Target, a DUF3775 domain-containing protein from Hyphomicrobiales: MLQDHDDDPVREELGSLISELSVDEQIDLVALTWLGRDDGRAADWDDVREQATYAHNRHTADYLCGNPLLDDHLEAGLDAIGLSCSG

Starting nanobody binder, numbered sequentially: QVQLQESGGGLVQAGGSLRLSCAASGRTSYLGAMGWFRQAPGKEREFVAAVSLSSGSTYYADSVKGRFTISRDNAKNTVFLQMNSLKPEDTAVYYCAGDSFDYPDEPLFDVPYWGKGTQVTVSS

This is the structural model for those sequences.
Amino acid sequence: MLQDHDDDPVREELGSLISELSVDEQIDLVALTWLGRDDGRAADWDDVREQATYAHNRHTADYLCGNPLLDDHLEAGLDAIGLSCSG
Amino acid sequence: QVQLQESGGGLVQAGGSLRLSCAASGRTSYLGAMGWFRQAPGKEREFVAAVSLSSGSTYYADSVKGRFTISRDNAKNTVFLQMNSLKPEDTAVYYCAGDSFDYPDEPLFDVPYWGKGTQVTVSS
């Protein structure tokens, strides 16, 4: 991170939001990201979340923020487990 | 979960060579990096070598550069440590390590997956 005053407020707000999430919430985000990235299905959720739990460490937020496709992966992951608006 | 199984350890004379293998099983599609640590009696576990399973980039501790080579198979579920020009100081239990996150500049930091270890003994 460069300056504490950055003119990209959407990116800064996303980084702050992820850093403020609980451990369980960060794990859920990793699991959703992997589910979406890998074209997973709802039946895969428990397995993917278990793997995200084992992967979690103090760099999880940095890992998520460093993914340029985070929003696409999260959207696909949410859709896979039926949390889209079309529900 | 990921399970890691080492093989290839043993007794070898100084100046000799050994090749260690580590096979990953279980949910290996989520591994991003693998590597090796070692622990001599009475000492802290120390980093030896790592490889990124996505990029293939390799990293070595200064004490083994030029003597040890880490590599991986095409399926990215097995890594190897070729150990040449072995010294008595290389005597240790060698542990395979794995991480779901790929950190090329800080390999295998805060490692979640460990093998049970394989003994390497280098006699003088």

All structures and binding effects described here are computed, not measured.

## Design 1

The starting binder, our first parent sequence, has no reliably modelled contacts. True or false: Arg27Phe in CDR1 with Pro112Tyr in CDR3 would favor binding.

Result: False; the pair is predicted to disfavor binding. The binder's placement stays uncertain, so contacts offer no explanation.

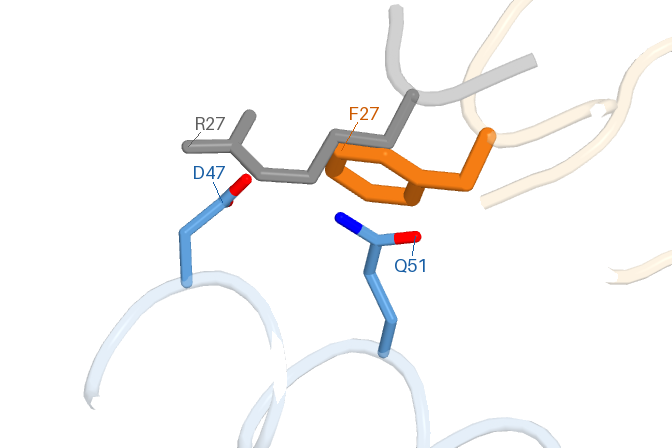
Arg27Phe with target Asp47 and Gln51; the old side chain is gray, the new orange and target residues blue. These views use one predicted model apiece and draw its polar contacts as dashes; the discussion ignores those that don't recur across predictions.

## Design 2

What would you expect from Tyr30His in CDR1 plus Asp99Ala, Tyr103Phe and Asp110Pro in CDR3, still without contacts to guide you?

Result: Expect weaker binding, likely. Again no dependable pose emerges.

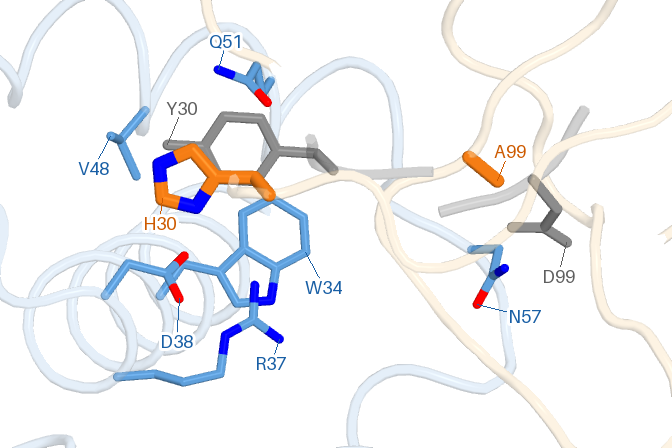
Tyr30His and Asp99Ala with target Trp34, Arg37 and Asn57.

## Design 3

Claim: Arg27His with Tyr30Arg, both in CDR1, improves on the parent sequence. Agree or disagree?

Result: Disagree; it is predicted to bind worse, with no trustworthy structure to show why.

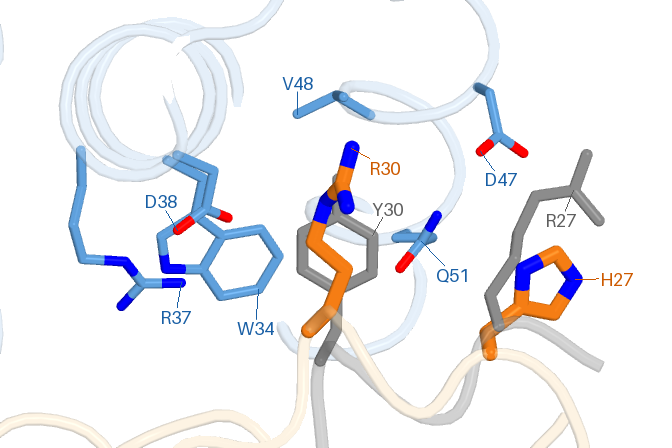
Tyr30Arg and Arg27His with target Trp34, Asp47 and Gln51.

## Design 4

True or false: Tyr103Val and Pro112Leu, placing aliphatic side chains in CDR3, would favor binding.

Result: True, as predicted, and this becomes the parent sequence. A defined pose appears, with binder Val103 against target His59 and Leu112 against the target's helical Tyr54 and Ala55. Leucine plausibly suits that nonpolar patch, though either replacement could be responsible.

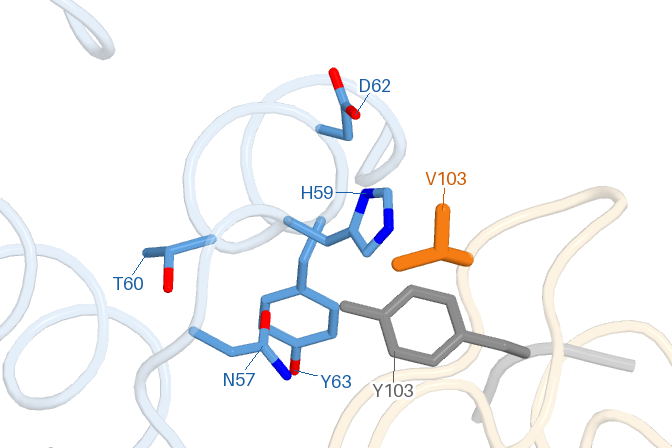
Tyr103Val with target His59, Asp62 and Tyr63.

## Design 5

In CDR3, Asp102 grazes target Tyr63, and Phe109 rests on target Arg58 and His59. What would you expect from Asp102Glu and Phe109Tyr?

Result: Expect weaker binding. Binder Tyr109 adds a hydrogen bond to target Arg58, and Asp110 now meets target Asn57, so the contacts do not explain the decline.

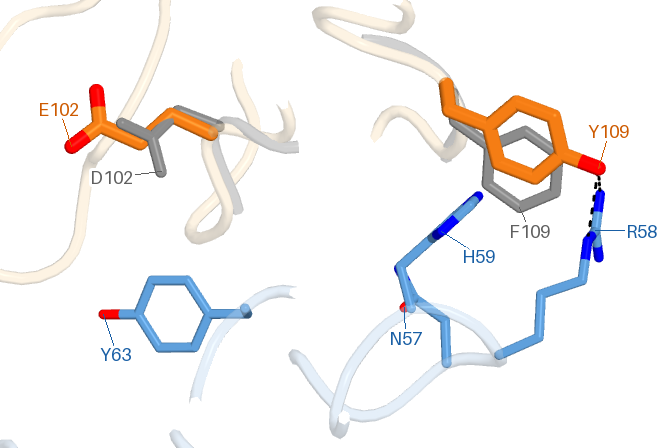
Phe109Tyr and Asp102Glu with target Arg58, His59 and Tyr63.

## Design 6

Binder Ser29 makes a backbone hydrogen bond to target Arg37, Ser100 meets target Trp34, Val103 meets target His59, and CDR2's Ser55 has no stable partner. Claim: Ser29Leu, Ser55Asp, Ser100Thr and Val103Phe make a better binder. Agree or disagree?

Result: Disagree; predicted binding is far worse. The pose becomes uncertain, and no single replacement can be blamed.

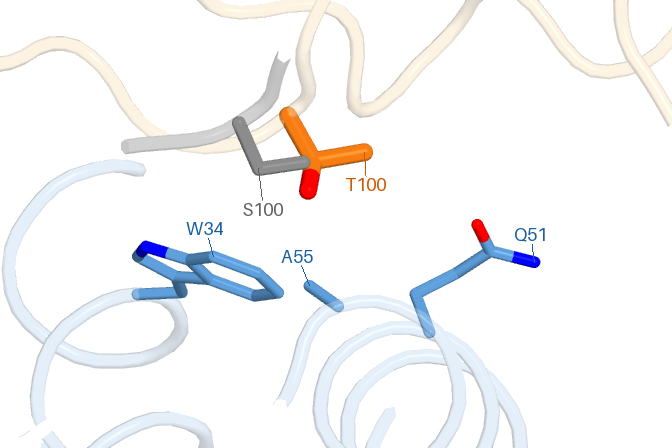
Ser100Thr with target Trp34, Gln51 and Ala55.

## Design 7

Binder Val103 and Phe109 both touch target His59, and Phe109 also reaches target Arg58. True or false: Val103Phe with Phe109Ile would favor binding.

Result: True; predicted binding improves, and both are kept. Phe103 spans target His59, Asp62 and Tyr63, suggesting that a ring covers this surface better, while Ile109 retains only His59. In CDR1, Arg27 gains target Gln51, and Tyr30 gains target Val48 and a hydrogen bond to Asp47. Some contacts with target Arg37, Ala55 and His56 disappear.

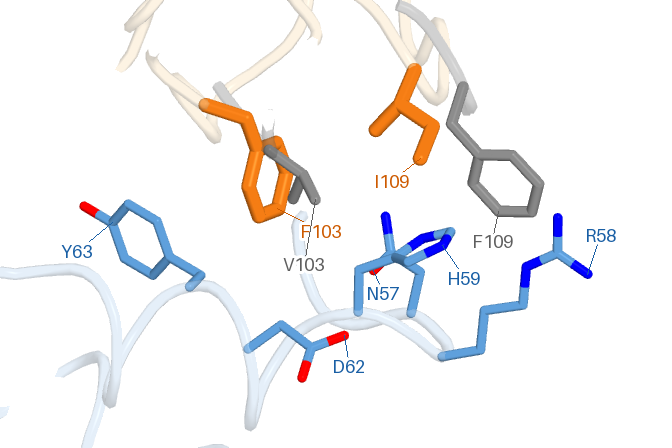
Val103Phe and Phe109Ile with target His59, Asp62 and Tyr63.

## Design 8

Binder Arg27 forms a salt bridge with target Asp47 and lies against Gln51; CDR3's Tyr113 has no lasting contact. What would you expect from Arg27Lys and Tyr113Gly?

Result: Expect much weaker binding, with no reliable pose. Lysine keeps the charge, so glycine loosening the base of CDR3 is the likelier cause.

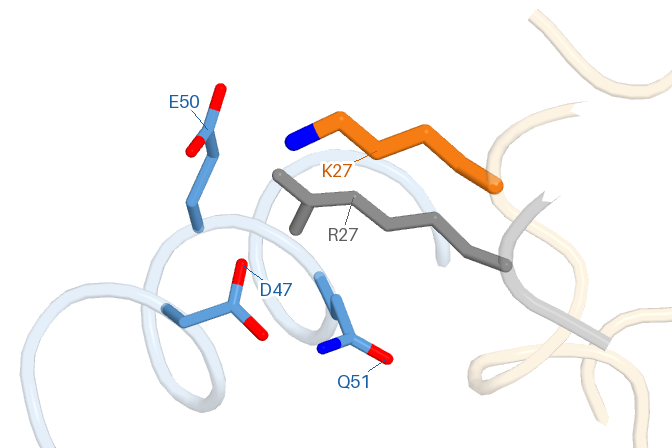
Arg27Lys with target Asp47, Glu50 and Gln51.

## Design 9

Binder Arg27 pairs with target Asp47, Ser29 grazes target Arg37, Asp110 hydrogen-bonds to target His59, and CDR3's Pro107 lacks a steady partner. Claim: Arg27Lys, Ser29Arg, Pro107Glu and Asp110Asn improve binding. Agree or disagree?

Result: Agree; it is predicted to bind better and becomes the parent sequence. Lys27 keeps the salt bridge, Arg29 brushes target Arg37 and Asp38, Asn110 brushes target Asn57, and Glu107 stays free. Binder Tyr30 loses target Val48. These contacts do not account for the gain.

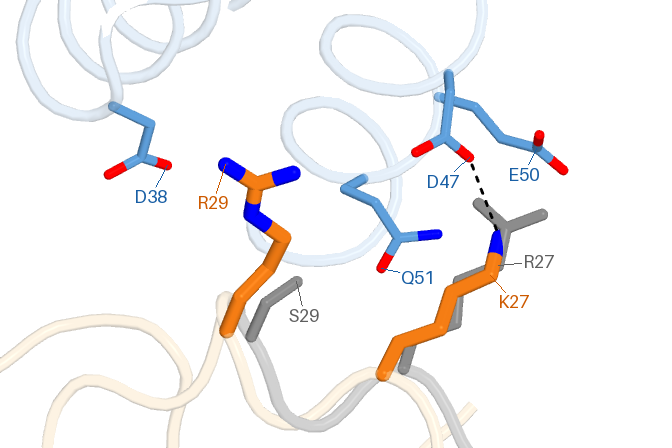
Arg27Lys and Ser29Arg with target Asp38, Asp47 and Gln51.

## Design 10

Binder Lys27 pairs with target Asp47, while Arg29 skims target Arg37 and Asp38. True or false: Lys27Gln with Arg29Phe would favor binding.

Result: False; predicted binding falls sharply and the pose is unresolved. Removing positive charges beside the target's aspartates probably costs electrostatic attraction.

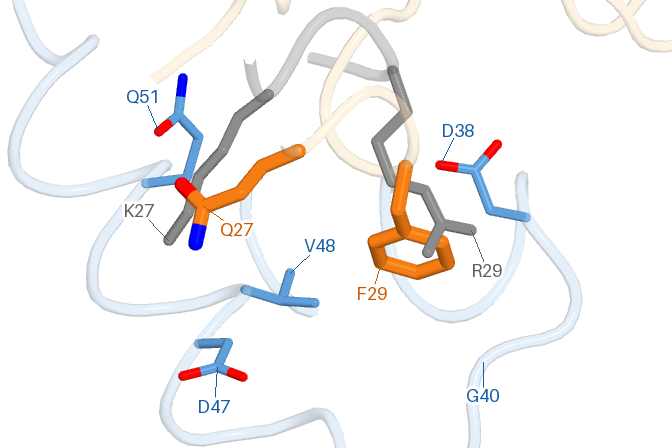
Arg29Phe and Lys27Gln with target Asp38 and Asp47.

## Design 11

CDR3's Phe101 nestles among target Val30, Trp34, Ala55, Asn57, Thr60 and Tyr63. Binder Lys27, Phe103 and Leu112 meet target Asp47, the His59 patch and Tyr54, respectively. What would you expect from Lys27Arg, Phe101Tyr, Phe103Gly and Leu112Ala?

Result: Expect far weaker binding. Arg27 keeps the salt bridge, Tyr101 hydrogen-bonds to target Ala55 and Thr60, and Ala112 adds a backbone bond to target Tyr54. Gly103, however, holds nothing. The new bonds seemingly cannot repay the lost nonpolar bulk.

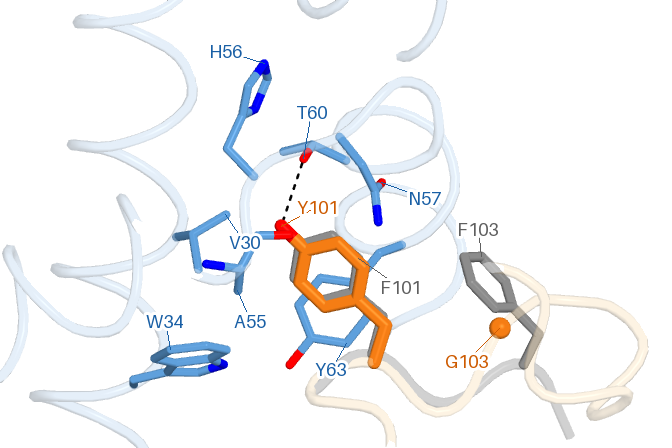
Phe101Tyr and Phe103Gly with target Ala55, Thr60 and Tyr63.

## Design 12

Binder Phe103 and Ile109 share target His59, Lys27 pairs with target Asp47, and Asn110 grazes target Asn57. Claim: Lys27Arg, Phe103Tyr, Ile109Phe and Asn110Asp beat the parent sequence. Agree or disagree?

Result: Disagree; modelled binding is far worse, although the salt bridge survives. Tyr103 hydrogen-bonds to target Asn57 but leaves Asp62, and binder Phe109 disengages. The added hydroxyl may pull the ring out of position.

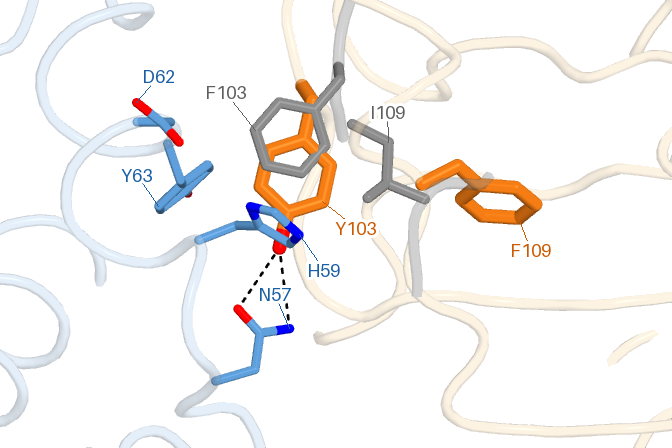
Phe103Tyr and Ile109Phe with target Asn57, His59 and Asp62.

## Design 13

Binder Tyr30 lies against target Trp34 and Gln51 and hydrogen-bonds to Asp47. Binder Phe101 fills its pocket, with Asn110 near target Asn57 and Leu112 on target Tyr54. True or false: Tyr30Phe, Phe101Pro, Asn110Asp and Leu112Arg would favor binding.

Result: False; they are predicted to disfavor it strongly, leaving no clear pose. Proline may distort CDR3, and arginine brings charge to a nonpolar contact.

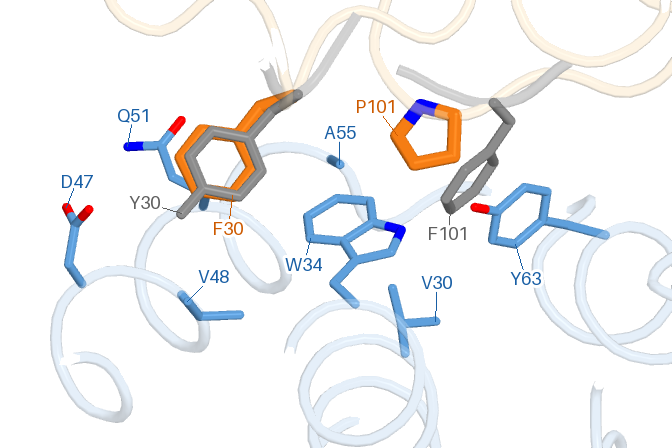
Phe101Pro and Tyr30Phe with target Trp34, Asp47 and Tyr63.

## Design 14

Binder Phe101 sits between target Trp34 and Tyr63, and Phe103 covers target His59, Asp62 and Tyr63. What would you expect from Phe101Tyr and Phe103Tyr?

Result: Expect weaker binding, likely. Tyr101 gains a hydrogen bond to target Thr60 but loses target Val30, while Tyr103 only skims target Asn57 and His59. At least one site apparently accommodates a hydroxyl poorly.

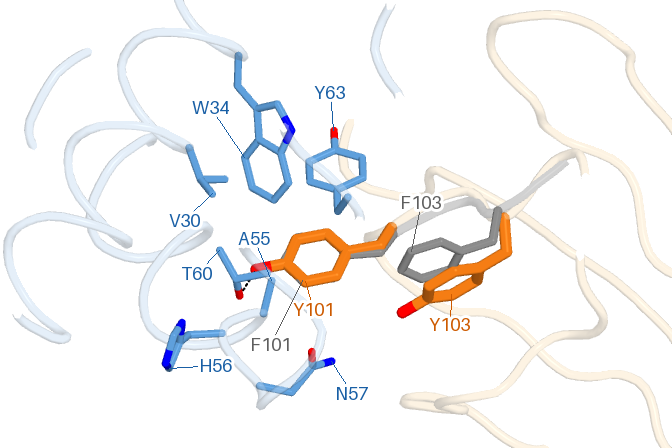
Phe101Tyr and Phe103Tyr with target Val30, Thr60 and Tyr63.

## Design 15

Binder Tyr30 and Phe101 share target Trp34, while Ile109 and Leu112 meet target His59 and Tyr54. Claim: Tyr30Asn, Phe101Ile, Ile109Ser and Leu112Phe make a better binder. Agree or disagree?

Result: Disagree; computed binding is far worse and the placement unreliable. Losing both rings around target Trp34 is one plausible cause.

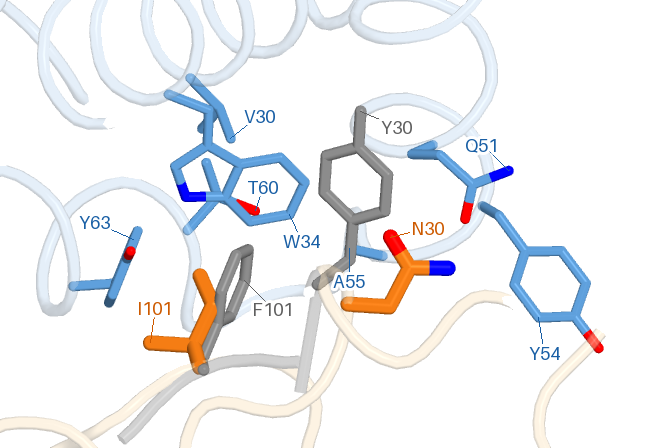
Phe101Ile and Tyr30Asn, laid onto the parent's pose, with target Trp34, Gln51 and Tyr63.

## Design 16

Binder Phe101 and Phe103 both lean on target Tyr63 and its neighbors. True or false: Phe101Leu with Phe103His would favor binding.

Result: False; predicted binding drops steeply, with no settled pose. Smaller leucine and more polar histidine probably cannot reproduce the broad packing of the phenyl rings.

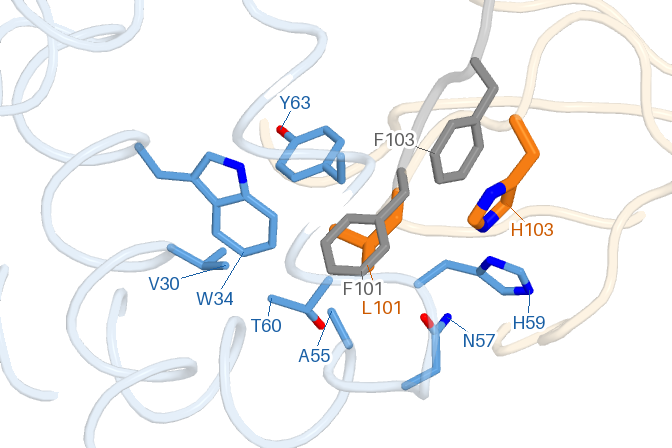
Phe101Leu and Phe103His with target Trp34, His59 and Tyr63.

## Design 17

Binder Lys27 pairs with target Asp47, Arg29 skims target Arg37 and Asp38, Ile109 touches target His59, and CDR3's Leu108 has no regular partner. What would you expect from Lys27Arg, Arg29Asn, Leu108Ser and Ile109Phe?

Result: Expect stronger binding, probably; all four are carried forward. Arg27 keeps the salt bridge. Asn29 hydrogen-bonds to target Asp38 and, through backbone, to Arg37. Ser108 hydrogen-bonds to target His59 as Phe109 lets go. Binder Glu107 gains a backbone bond to target Arg58, and Phe101 trades target Val30 and Trp34 for His59. Short polar side chains may fit these polar edges better.

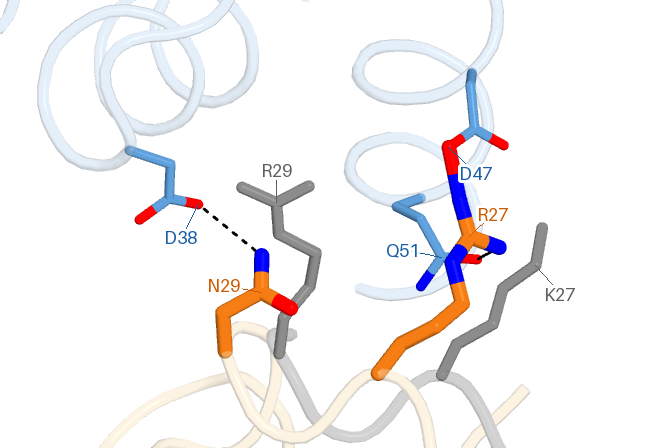
Arg29Asn and Lys27Arg with target Asp38, Asp47 and Gln51.

## Design 18

Binder Asn29 and Ser108 hydrogen-bond to target Asp38 and His59; Tyr30 covers target Trp34 and Gln51, and Leu112 covers target Tyr54 and Ala55. Claim: Asn29Ser, Tyr30Asp, Ser108Gly and Leu112His improve binding. Agree or disagree?

Result: Disagree; it is predicted to bind far worse and cannot be placed reliably. Nonpolar packing probably suffers, and the target's acidic residues may repel the new aspartate.

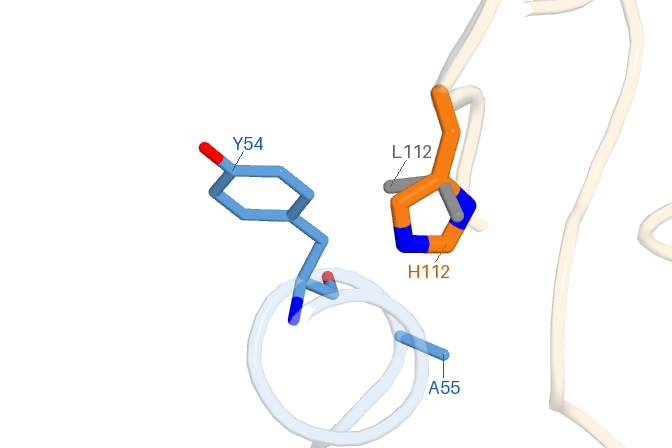
Leu112His, laid onto the parent's pose, with target Tyr54 and Ala55.

## Design 19

Binder Tyr30 and Ser100 touch target Trp34, Phe101 sits against the target's Asn57 loop, and Asn110 grazes target Ala55 and Asn57. True or false: Tyr30Arg, Ser100Gly, Phe101Leu and Asn110Gly would favor binding.

Result: False; predicted binding is much weaker, without a dependable pose. Lost aromatic surface and a floppier CDR3 could both contribute.

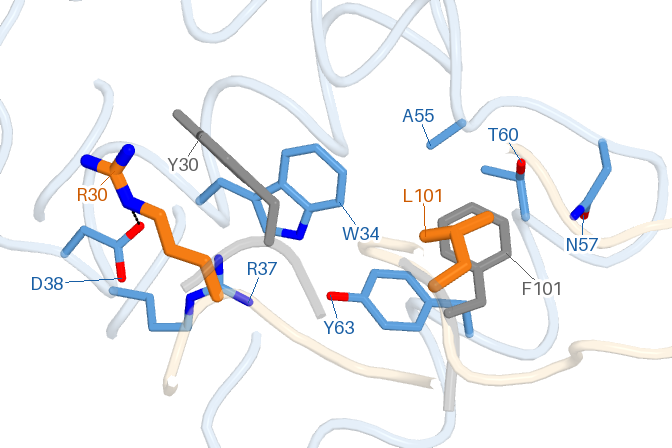
Phe101Leu and Tyr30Arg with target Trp34, Ala55 and Tyr63.

## What this target wants

Design 17 is the best overall, predicted to bind far better than the start: QVQLQESGGGLVQAGGSLRLSCAASGRTNYLGAMGWFRQAPGKEREFVAAVSLSSGSTYYADSVKGRFTISRDNAKNTVFLQMNSLKPEDTAVYYCAGDSFDFPDEESFNVLYWGKGTQVTVSS

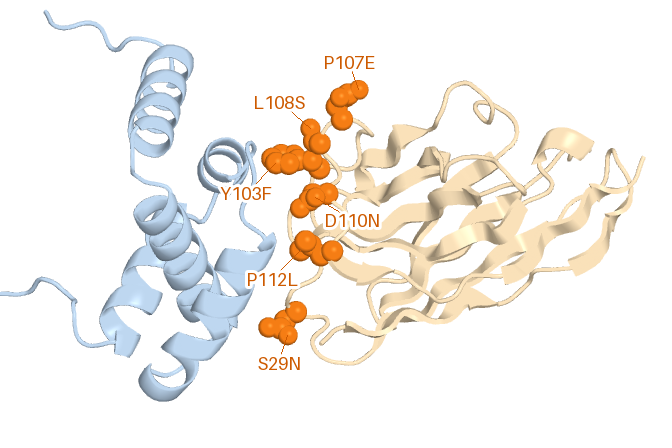
The final complex, with the target pale blue, the binder pale orange and side chains that differ from the start as orange spheres.

The predictions favor a nonpolar core in CDR3: Phe101 against target Ala55, Asn57, His59, Thr60 and Tyr63; Phe103 across target His59, Asp62 and Tyr63; and Leu112 on target Tyr54 and Ala55. CDR1 adds aromatic Tyr30 against target Trp34 and Gln51.

Around that core, they favor arginine or lysine at binder position 27 for target Asp47, and short hydrogen-bonding residues, Asn29 and Ser108, for target Asp38 and His59.

They argue against shrinking the core phenylalanines or adding hydroxyls to them, replacing binder Tyr30 or Leu112, removing the charge at 27, or introducing glycine into CDR3. Extra hydrogen bonds do not ensure a predicted gain. Every design combines replacements, so these preferences for individual positions remain inferences.